# Fitting a nanobody to a MoaD/ThiS family protein

The site on this Thermogladius MoaD/ThiS family protein posed a mixed chemical problem. Aromatic and aliphatic side chains lay between a strand and a helix, bordered by charged residues, so a binder had to cover nonpolar surface while satisfying the polar groups around it.

Target sequence: MLEVYIKAYGVLGDYVREGRYTFREGVTVRELVETLVPLEVRRRFSIVVFVNDEPAPESRVVYNGDRVVLLPPSSGG

Starting nanobody: QVQLVESGGGSVQAGGSLRLSCAASGNTSSLYIMGWFRQGPGKEREGVASIFKRGGIMYYTDSVKGRFTISQDNAKNTIYLQMNSLKPEDTAMYFCAGRVRRSPDPLDESDYDYWGRGTQVTVSS

In silico complex, binder last:
């Protein structure tokens, strides 16, 4: 089991609680977003994901101790 | 309609272990998250652990992290709570709960639609 810190910024914070989440090995960024962020939100916003301060593609596997940040598109709010 | 039935409660000495089960029946495919809540003597009900049914992602309250493990068996429509290293402060009525709505806090009881009747856990020193 892995533990990963997740924080969502801007409007995404209304849908994903900041905190530590636990899951099995082999979870990708795509799976994480699809589990935590409702489909209707994913259709409205392009979600940018950073892992350990680096941009991460959807296929990126998340590892124990990773810090995952979900960002909405940078727009004027 | 979903029905939830807890089992596995009982009395144990501090340091002991118990495993709770919650069997779900009815329209269980509608559940987004299932979880465990507890209410101790003189305390408000609090979230303990929850599991996102589809992705298997889990969230724990800090006081049980490392000691309690939530798990699921989707073939049996059942979730479990393995409670190890039990302390007297873990004494509480434990409730299984299920949620169909999506909201940010996986342990906010106000977002849970279905509730079991609870099973008592008593930890003596």
């Amino acid at each position: 089991m892995l533990e990963v810190y997740i924080k969502a910024y801007g409007v995404l914070g209304d849908y994903v609680r900041e905190g530590r989440y636990t899951f099995r090995e082999g979870v990708t960024v795509r799976e994480l977003v699809e589990t935590l962020v409702p489909l209707e939100v994913r259709r409205r916003f392009s979600i940018v994901v950073f892992v350990n301060d680096e941009p991460a593609p959807e296929s990126r596997v998340v590892y124990n101790g990773d810090r995952v940040v979900l960002l909405p598109p940078s727009s004027g709010g | 309609q979903v029905q939830l039935v807890e089992s596995g409660g009982g009395s144990v000495q501090a340091g002991g272990s118990l495993r709770l089960s919650c069997a779900a029946s009815g329209n269980t495919s509608s559940l987004y998250i299932m979880g465990w809540f507890r209410q101790g003597p003189g305390k408000e009900r609090e979230g303990v652990a929850s599991i996102f049914k589809r992705g298997g992602i889990m969230y724990y309250t800090d006081s049980v992290k490392g000691r309690f493990t939530i798990s699921q068996d989707n073939a049996k429509n059942t979730i479990y709570l393995q409670m190890n290293s039990l302390k007297p402060e873990d004494t509480a009525m434990y409730f299984c709960a299920g949620r169909v709505r999506r909201s940010p806090d996986p342990l906010d009881e106000s977002d849970y639609d279905y509730w079991g009747r609870g099973t008592q856990v008593t930890v003596s020193s």

All structures and binding outcomes here were predicted by a model's assessment of the interface, not measured. Numbering is sequential along each chain, with no antibody scheme.

At the start, the nanobody's CDR2 lay against target strand residues Arg20 to Phe23 and helix residues Leu32, Thr35 and Leu36, while CDR3 gathered around target Arg17. Each design was made from the best so far, called the baseline.

## Gly55Tyr and Arg102Lys

Gly55 in CDR2 grazed target Thr35, and Arg102 in CDR3 rested on target Pro38. The modelled interface improved, and this became the baseline. Tyr55 lay against target Glu31 and hydrogen-bonded to Glu34, while Lys102 kept the Pro38 contact and bonded to the Glu34 backbone, despite the nearby positive charge of target Arg42. Tyrosine's reach to the helix may have helped, though either mutation could have been responsible.

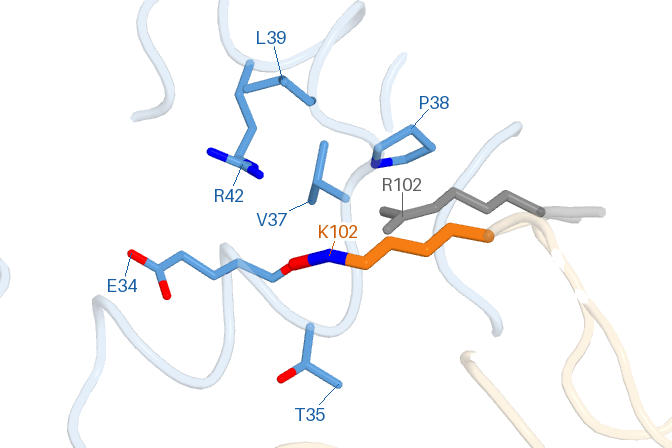
Arg102Lys near target Glu34, Pro38 and Arg42, with the old side chain gray, the new one orange and target residues blue. Each close-up shows one of several predicted models, with close polar atoms joined by dashes; the text goes by what most predictions agree on, which may be fewer bonds.

## Met58Val and Lys102His

Met58 in CDR2 touched target Met1 and Thr22, pairing with the latter's backbone; Lys102 contacted target Glu34 and Pro38. Predicted affinity decreased sharply. No reliable pose emerged, so it is only a guess that the shorter side chains fell short of their partners.

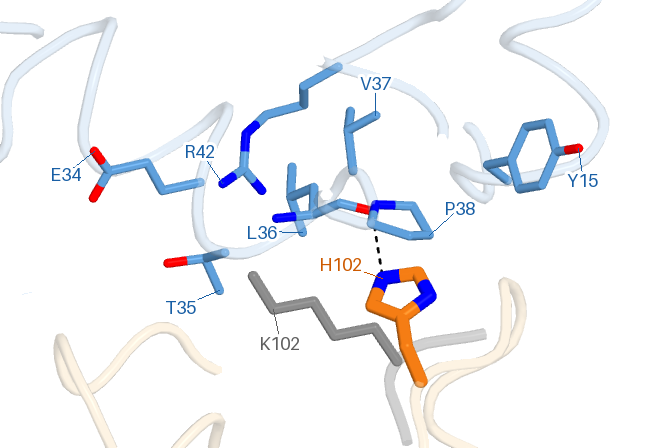
Lys102His beside target Tyr15, Glu34 and Pro38.

## Arg54Ile and Ile57Thr

In CDR2, Arg54 brushed target Glu34, while Ile57 nestled among target Tyr21, Phe23, Leu32 and Thr35. This design scored far below the baseline. Ile54 reached target Thr35, but Thr57 lost Leu32. A smaller, polar side chain probably suited this hydrophobic patch poorly.

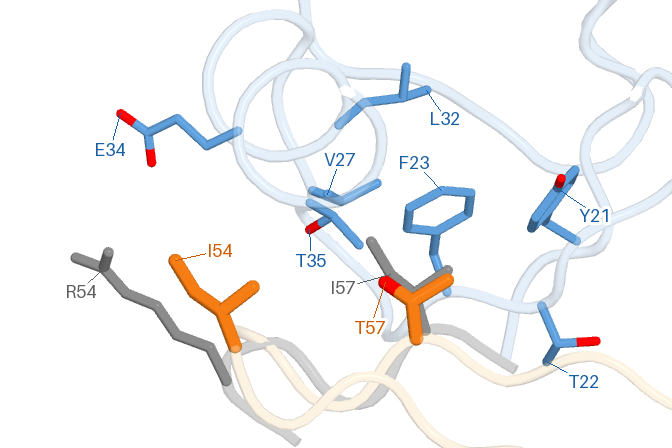
Ile57Thr and Arg54Ile with target Tyr21, Phe23, Leu32 and Thr35.

## Ile57Tyr, Tyr59Met and Asp105Trp

Ile57 occupied the hydrophobic patch, Tyr59 in CDR2 lay along target Arg17 to Tyr21, and Asp105 in CDR3 formed a salt bridge with Arg17. The combination was predicted to be strongly deleterious, and its binding geometry was uncertain. Crowding at position 57 and loss of the charge pair were both plausible causes.

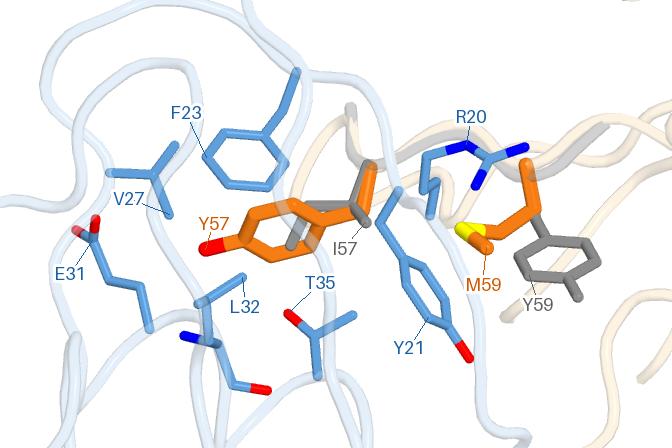
Ile57Tyr and Tyr59Met laid onto the baseline pose, near target Arg20, Tyr21 and Phe23.

## Tyr55Lys and Tyr59Asn

Tyr55 contacted target Glu31 and Glu34, and Tyr59 covered target Arg17 and the adjoining strand. The variant underperformed badly in silico and could not be placed reliably. Lysine might have complemented the glutamates, but apparently nothing compensated for removing both rings.

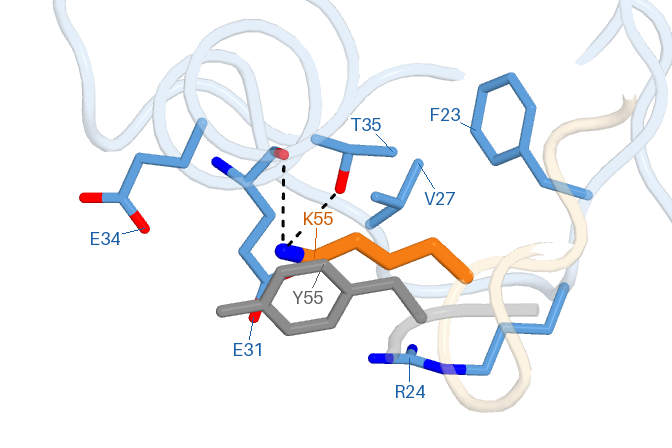
Tyr55Lys near target Glu31, Glu34 and Thr35.

## Ile57Tyr, Pro104Leu and Asp105Gln

Ile57 sat between the target's strand and helix. Pro104 in CDR3 touched target Asp14 and Tyr15 and bonded backbone to backbone with Arg17, the salt-bridge partner of Asp105. Predicted affinity decreased steeply, leaving no trustworthy pose. Added bulk, a looser loop or the missing charge could each have contributed.

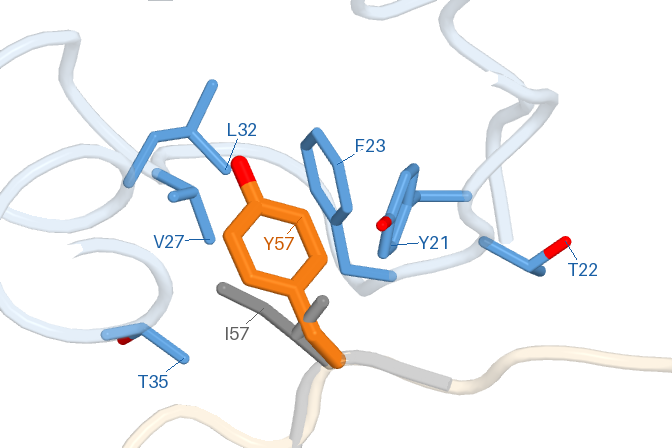
Ile57Tyr superimposed on the baseline pose, among target Tyr21, Phe23 and Leu32.

## Lys53Thr, Lys102Arg and Ser103Gly

Lys53 in CDR2 had no persistent target contact, Lys102 met target Glu34 and Pro38, and Ser103 skimmed target Tyr15. The design scored above the baseline and replaced it. Arg102 kept lysine's contacts and also bonded to the backbone of target Val37, while Thr53 and Gly103 gained nothing. Arginine's branched head can bridge carbonyls, although a change in loop shape might also have mattered.

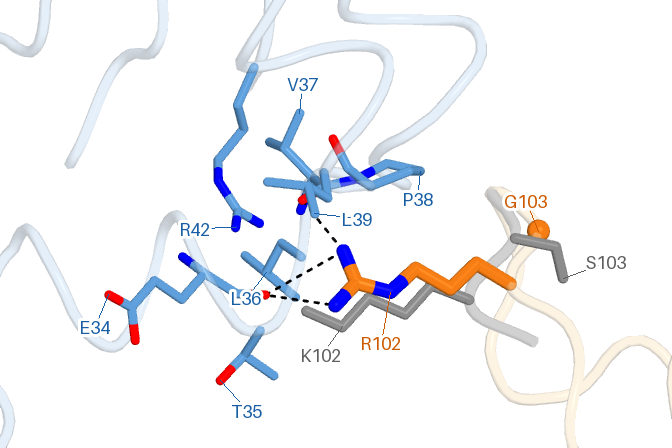
Lys102Arg and Ser103Gly with target Glu34, Val37 and Pro38.

## Ile33Leu and Arg102Trp

The nanobody's Ile33, in CDR1, made no lasting target contact, whereas Arg102 bonded to the target backbone near Arg42. Predicted affinity increased, and both mutations were carried forward. Trp102 gave up those hydrogen bonds but lay against target Tyr15 as well as Pro38. Broader nonpolar contact and relief of charge repulsion may have outweighed the loss. Leu33 remained off the interface, though an indirect effect was possible.

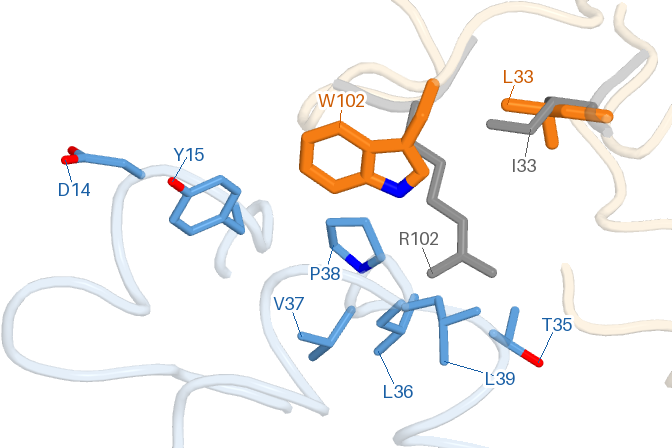
Arg102Trp and Ile33Leu with target Tyr15, Leu36 and Pro38.

## Phe52Trp, Gly56Phe and Tyr59Glu

In CDR2, Phe52 leaned on target Thr35 and Leu36, Gly56 lightly touched target Thr22 and Phe23, and Tyr59 covered the strand and hydrogen-bonded to target Arg17. The modelled interface deteriorated severely, with no dependable pose. The larger residues may not have fitted, and glutamate would have offered little of tyrosine's flat surface.

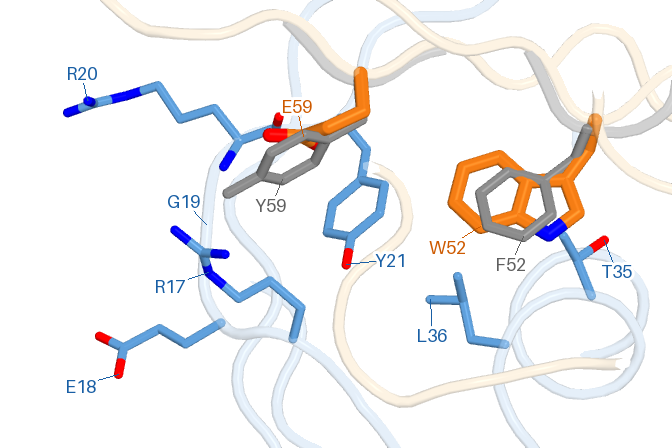
Tyr59Glu and Phe52Trp laid onto the baseline pose, beside target Arg17, Tyr21 and Leu36.

## Tyr59Gln and Trp102Asp

Tyr59 spanned target Arg17, Gly19, Arg20 and Tyr21; Trp102 covered target Tyr15 and Pro38. The pair scored far below the baseline. Gln59 lost target Gly19 and Arg20, Asp102 lost target Tyr15, and the backbone bond between Pro104 and target Arg17 disappeared. New polar contacts, including hydrogen bonds to target Tyr21 and Leu39, seemed a poor exchange for aromatic packing.

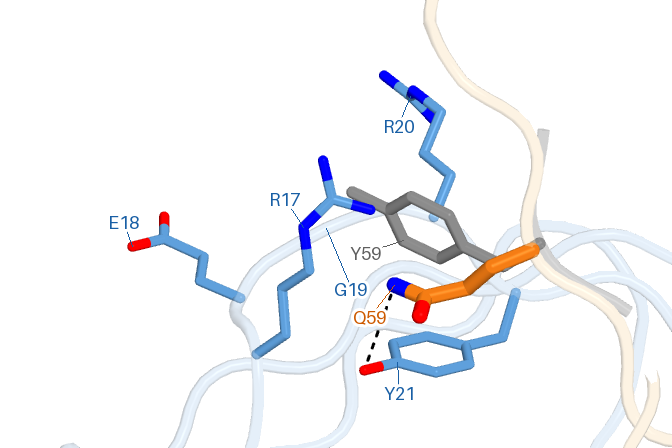
Tyr59Gln alongside target Arg17 through Tyr21.

## Arg54Tyr, Gly56Ser and Pro106His

Arg54 and Gly56 made only glancing contacts, while Pro106 in CDR3 pressed against target Arg17. These mutations were predicted to be highly deleterious. There was no clear pose to explain why, but replacing glycine and proline could have disturbed both loop conformations.

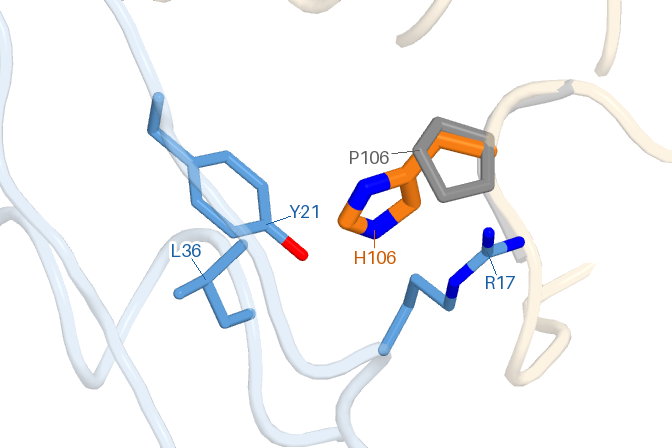
Pro106His superimposed on the baseline pose, near target Arg17, Tyr21 and Leu36.

## Phe52Leu and Asp105Gly

Phe52 contacted target Thr35 and Leu36, and Asp105 paired with target Arg17. A large decrease in predicted affinity followed, and the complex was poorly defined. Glycine could not preserve the salt bridge, and leucine presumably covered less of the helix.

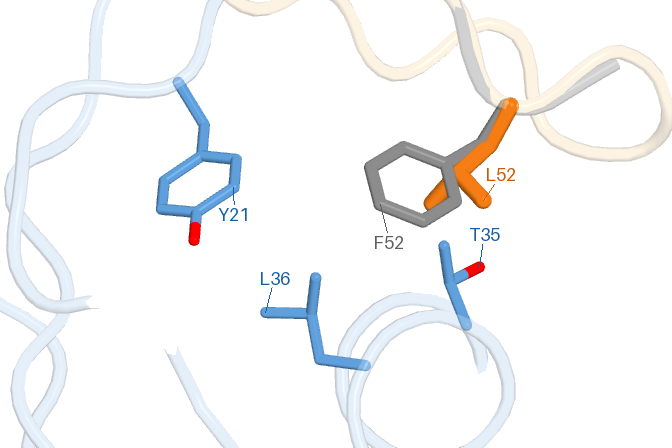
Phe52Leu placed on the baseline pose, with target Tyr21, Thr35 and Leu36.

## Ile57Met, Met58Arg and Asp105Gly

Ile57 sat in the hydrophobic patch, Met58 lay against target Met1 and Thr22, and Asp105 engaged target Arg17. In silico, the design greatly underperformed, yielding no convincing arrangement. Losing the salt bridge was again a candidate cause, as was altered packing along the strand.

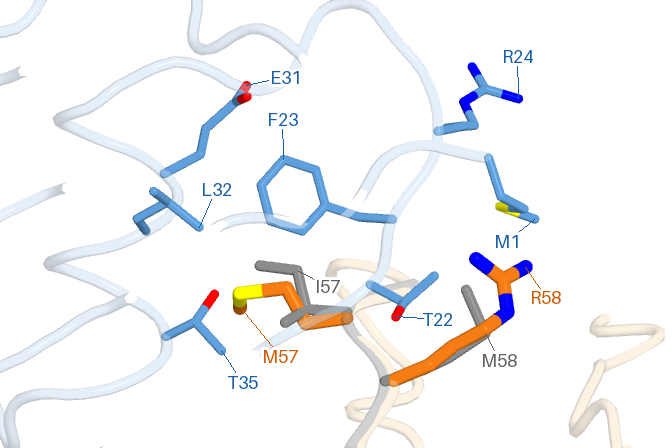
Ile57Met and Met58Arg laid onto the baseline pose, near target Met1, Thr22, Phe23 and Leu32.

## Tyr55Leu and Trp102Pro

Tyr55 met target Glu31 and Glu34, while Trp102 touched target Tyr15 and Pro38. The modelled interface deteriorated, though less drastically than in the preceding design. Leu55 kept Glu31 without the Glu34 hydrogen bond, Pro102 kept only Pro38, and Ile57 slipped off target Leu32. The smaller side chains seemed to do only part of the aromatics' work.

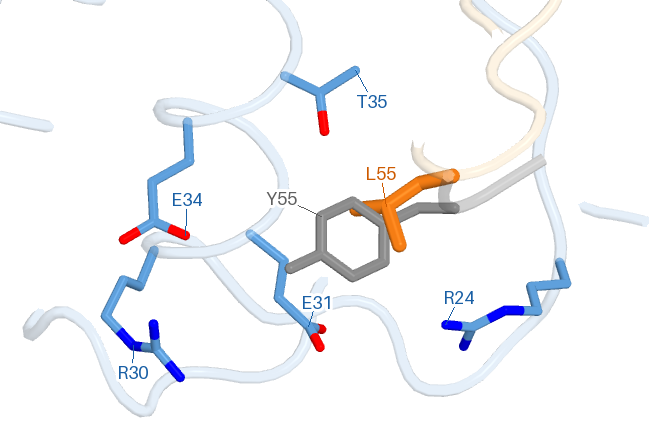
Tyr55Leu beside target Glu31, Glu34 and Thr35.

## Tyr55Arg and Pro104Trp

Tyr55 hydrogen-bonded to target Glu34; Pro104 touched target Tyr15 and paired with the Arg17 backbone. The result scored far below the baseline. Yet Arg55 formed a salt bridge with Glu34, and Trp104 spread over target Asp14 to Arg17, bonding to the Gly13 and Val16 backbones. These contacts did not readily explain the drop, though the backbone bond to Arg17 was gone.

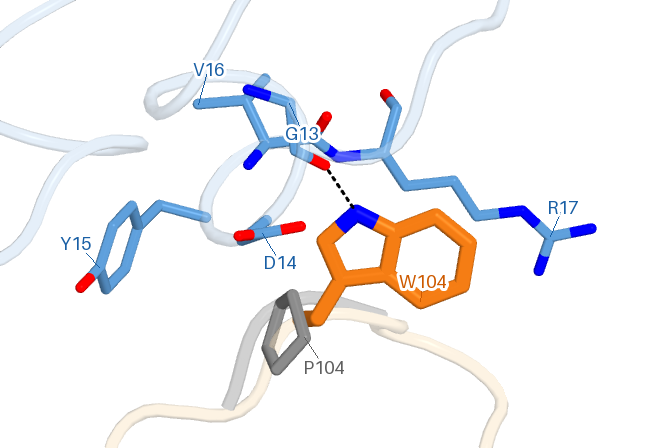
Pro104Trp alongside target Gly13 through Arg17.

## Arg54Leu and Tyr55Pro

Arg54 scarcely reached target Glu34, whereas Tyr55 engaged both Glu31 and Glu34. Predicted affinity decreased markedly. Leu54 grazed target Thr35 and Pro55 rested against it, leaving both glutamates behind. Proline may also have strained the CDR2 turn.

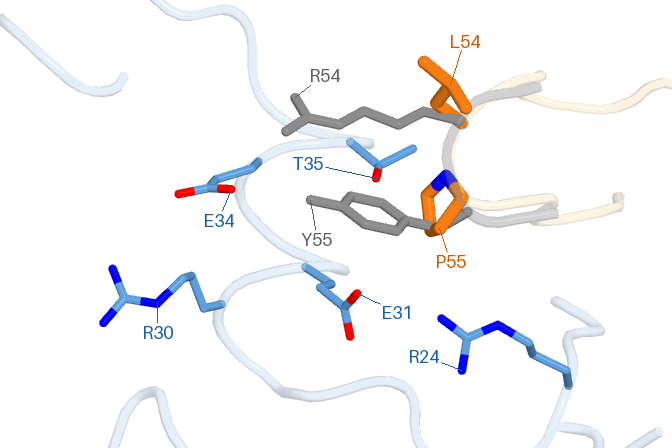
Tyr55Pro and Arg54Leu near target Glu31, Glu34 and Thr35.

## Ile33Leu, Lys53Thr, Gly55Tyr, Arg102Trp and Ser103Gly together

The best design was the baseline established by Ile33Leu and Arg102Trp. It carried these five changes, had a confidently modelled interface and scored far above the starting nanobody.

Final sequence: QVQLVESGGGSVQAGGSLRLSCAASGNTSSLYLMGWFRQGPGKEREGVASIFTRYGIMYYTDSVKGRFTISQDNAKNTIYLQMNSLKPEDTAMYFCAGRVRWGPDPLDESDYDYWGRGTQVTVSS

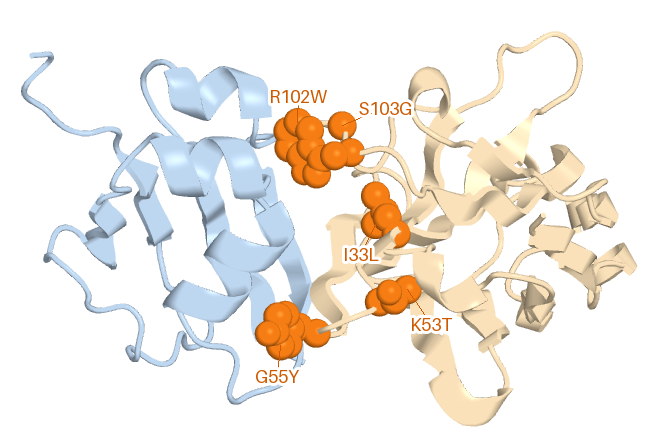
The whole final complex, with the target pale blue, the nanobody pale orange and side chains that differ from the start as orange spheres.

No mutation was tested alone, so preferences at individual positions remain inferences. In CDR2, the predictions favored Phe52 against the target helix, a branched hydrophobe like Ile57 between helix and strand, and Met58 and aromatic Tyr59 along the strand. At position 55 they favored tyrosine, whose ring and hydroxyl suited target Glu31 and Glu34. In CDR3, they favored a broad aromatic, Trp102, across target Tyr15 and Pro38, with Pro104, acidic Asp105 and Pro106 surrounding target Arg17.

The predictions disfavored combinations that replaced Ile57 or the interface aromatics, removed the charge at 105, or altered the prolines flanking it. Extra polar contacts did not rescue designs that gave up this packing or the backbone bond to target Arg17.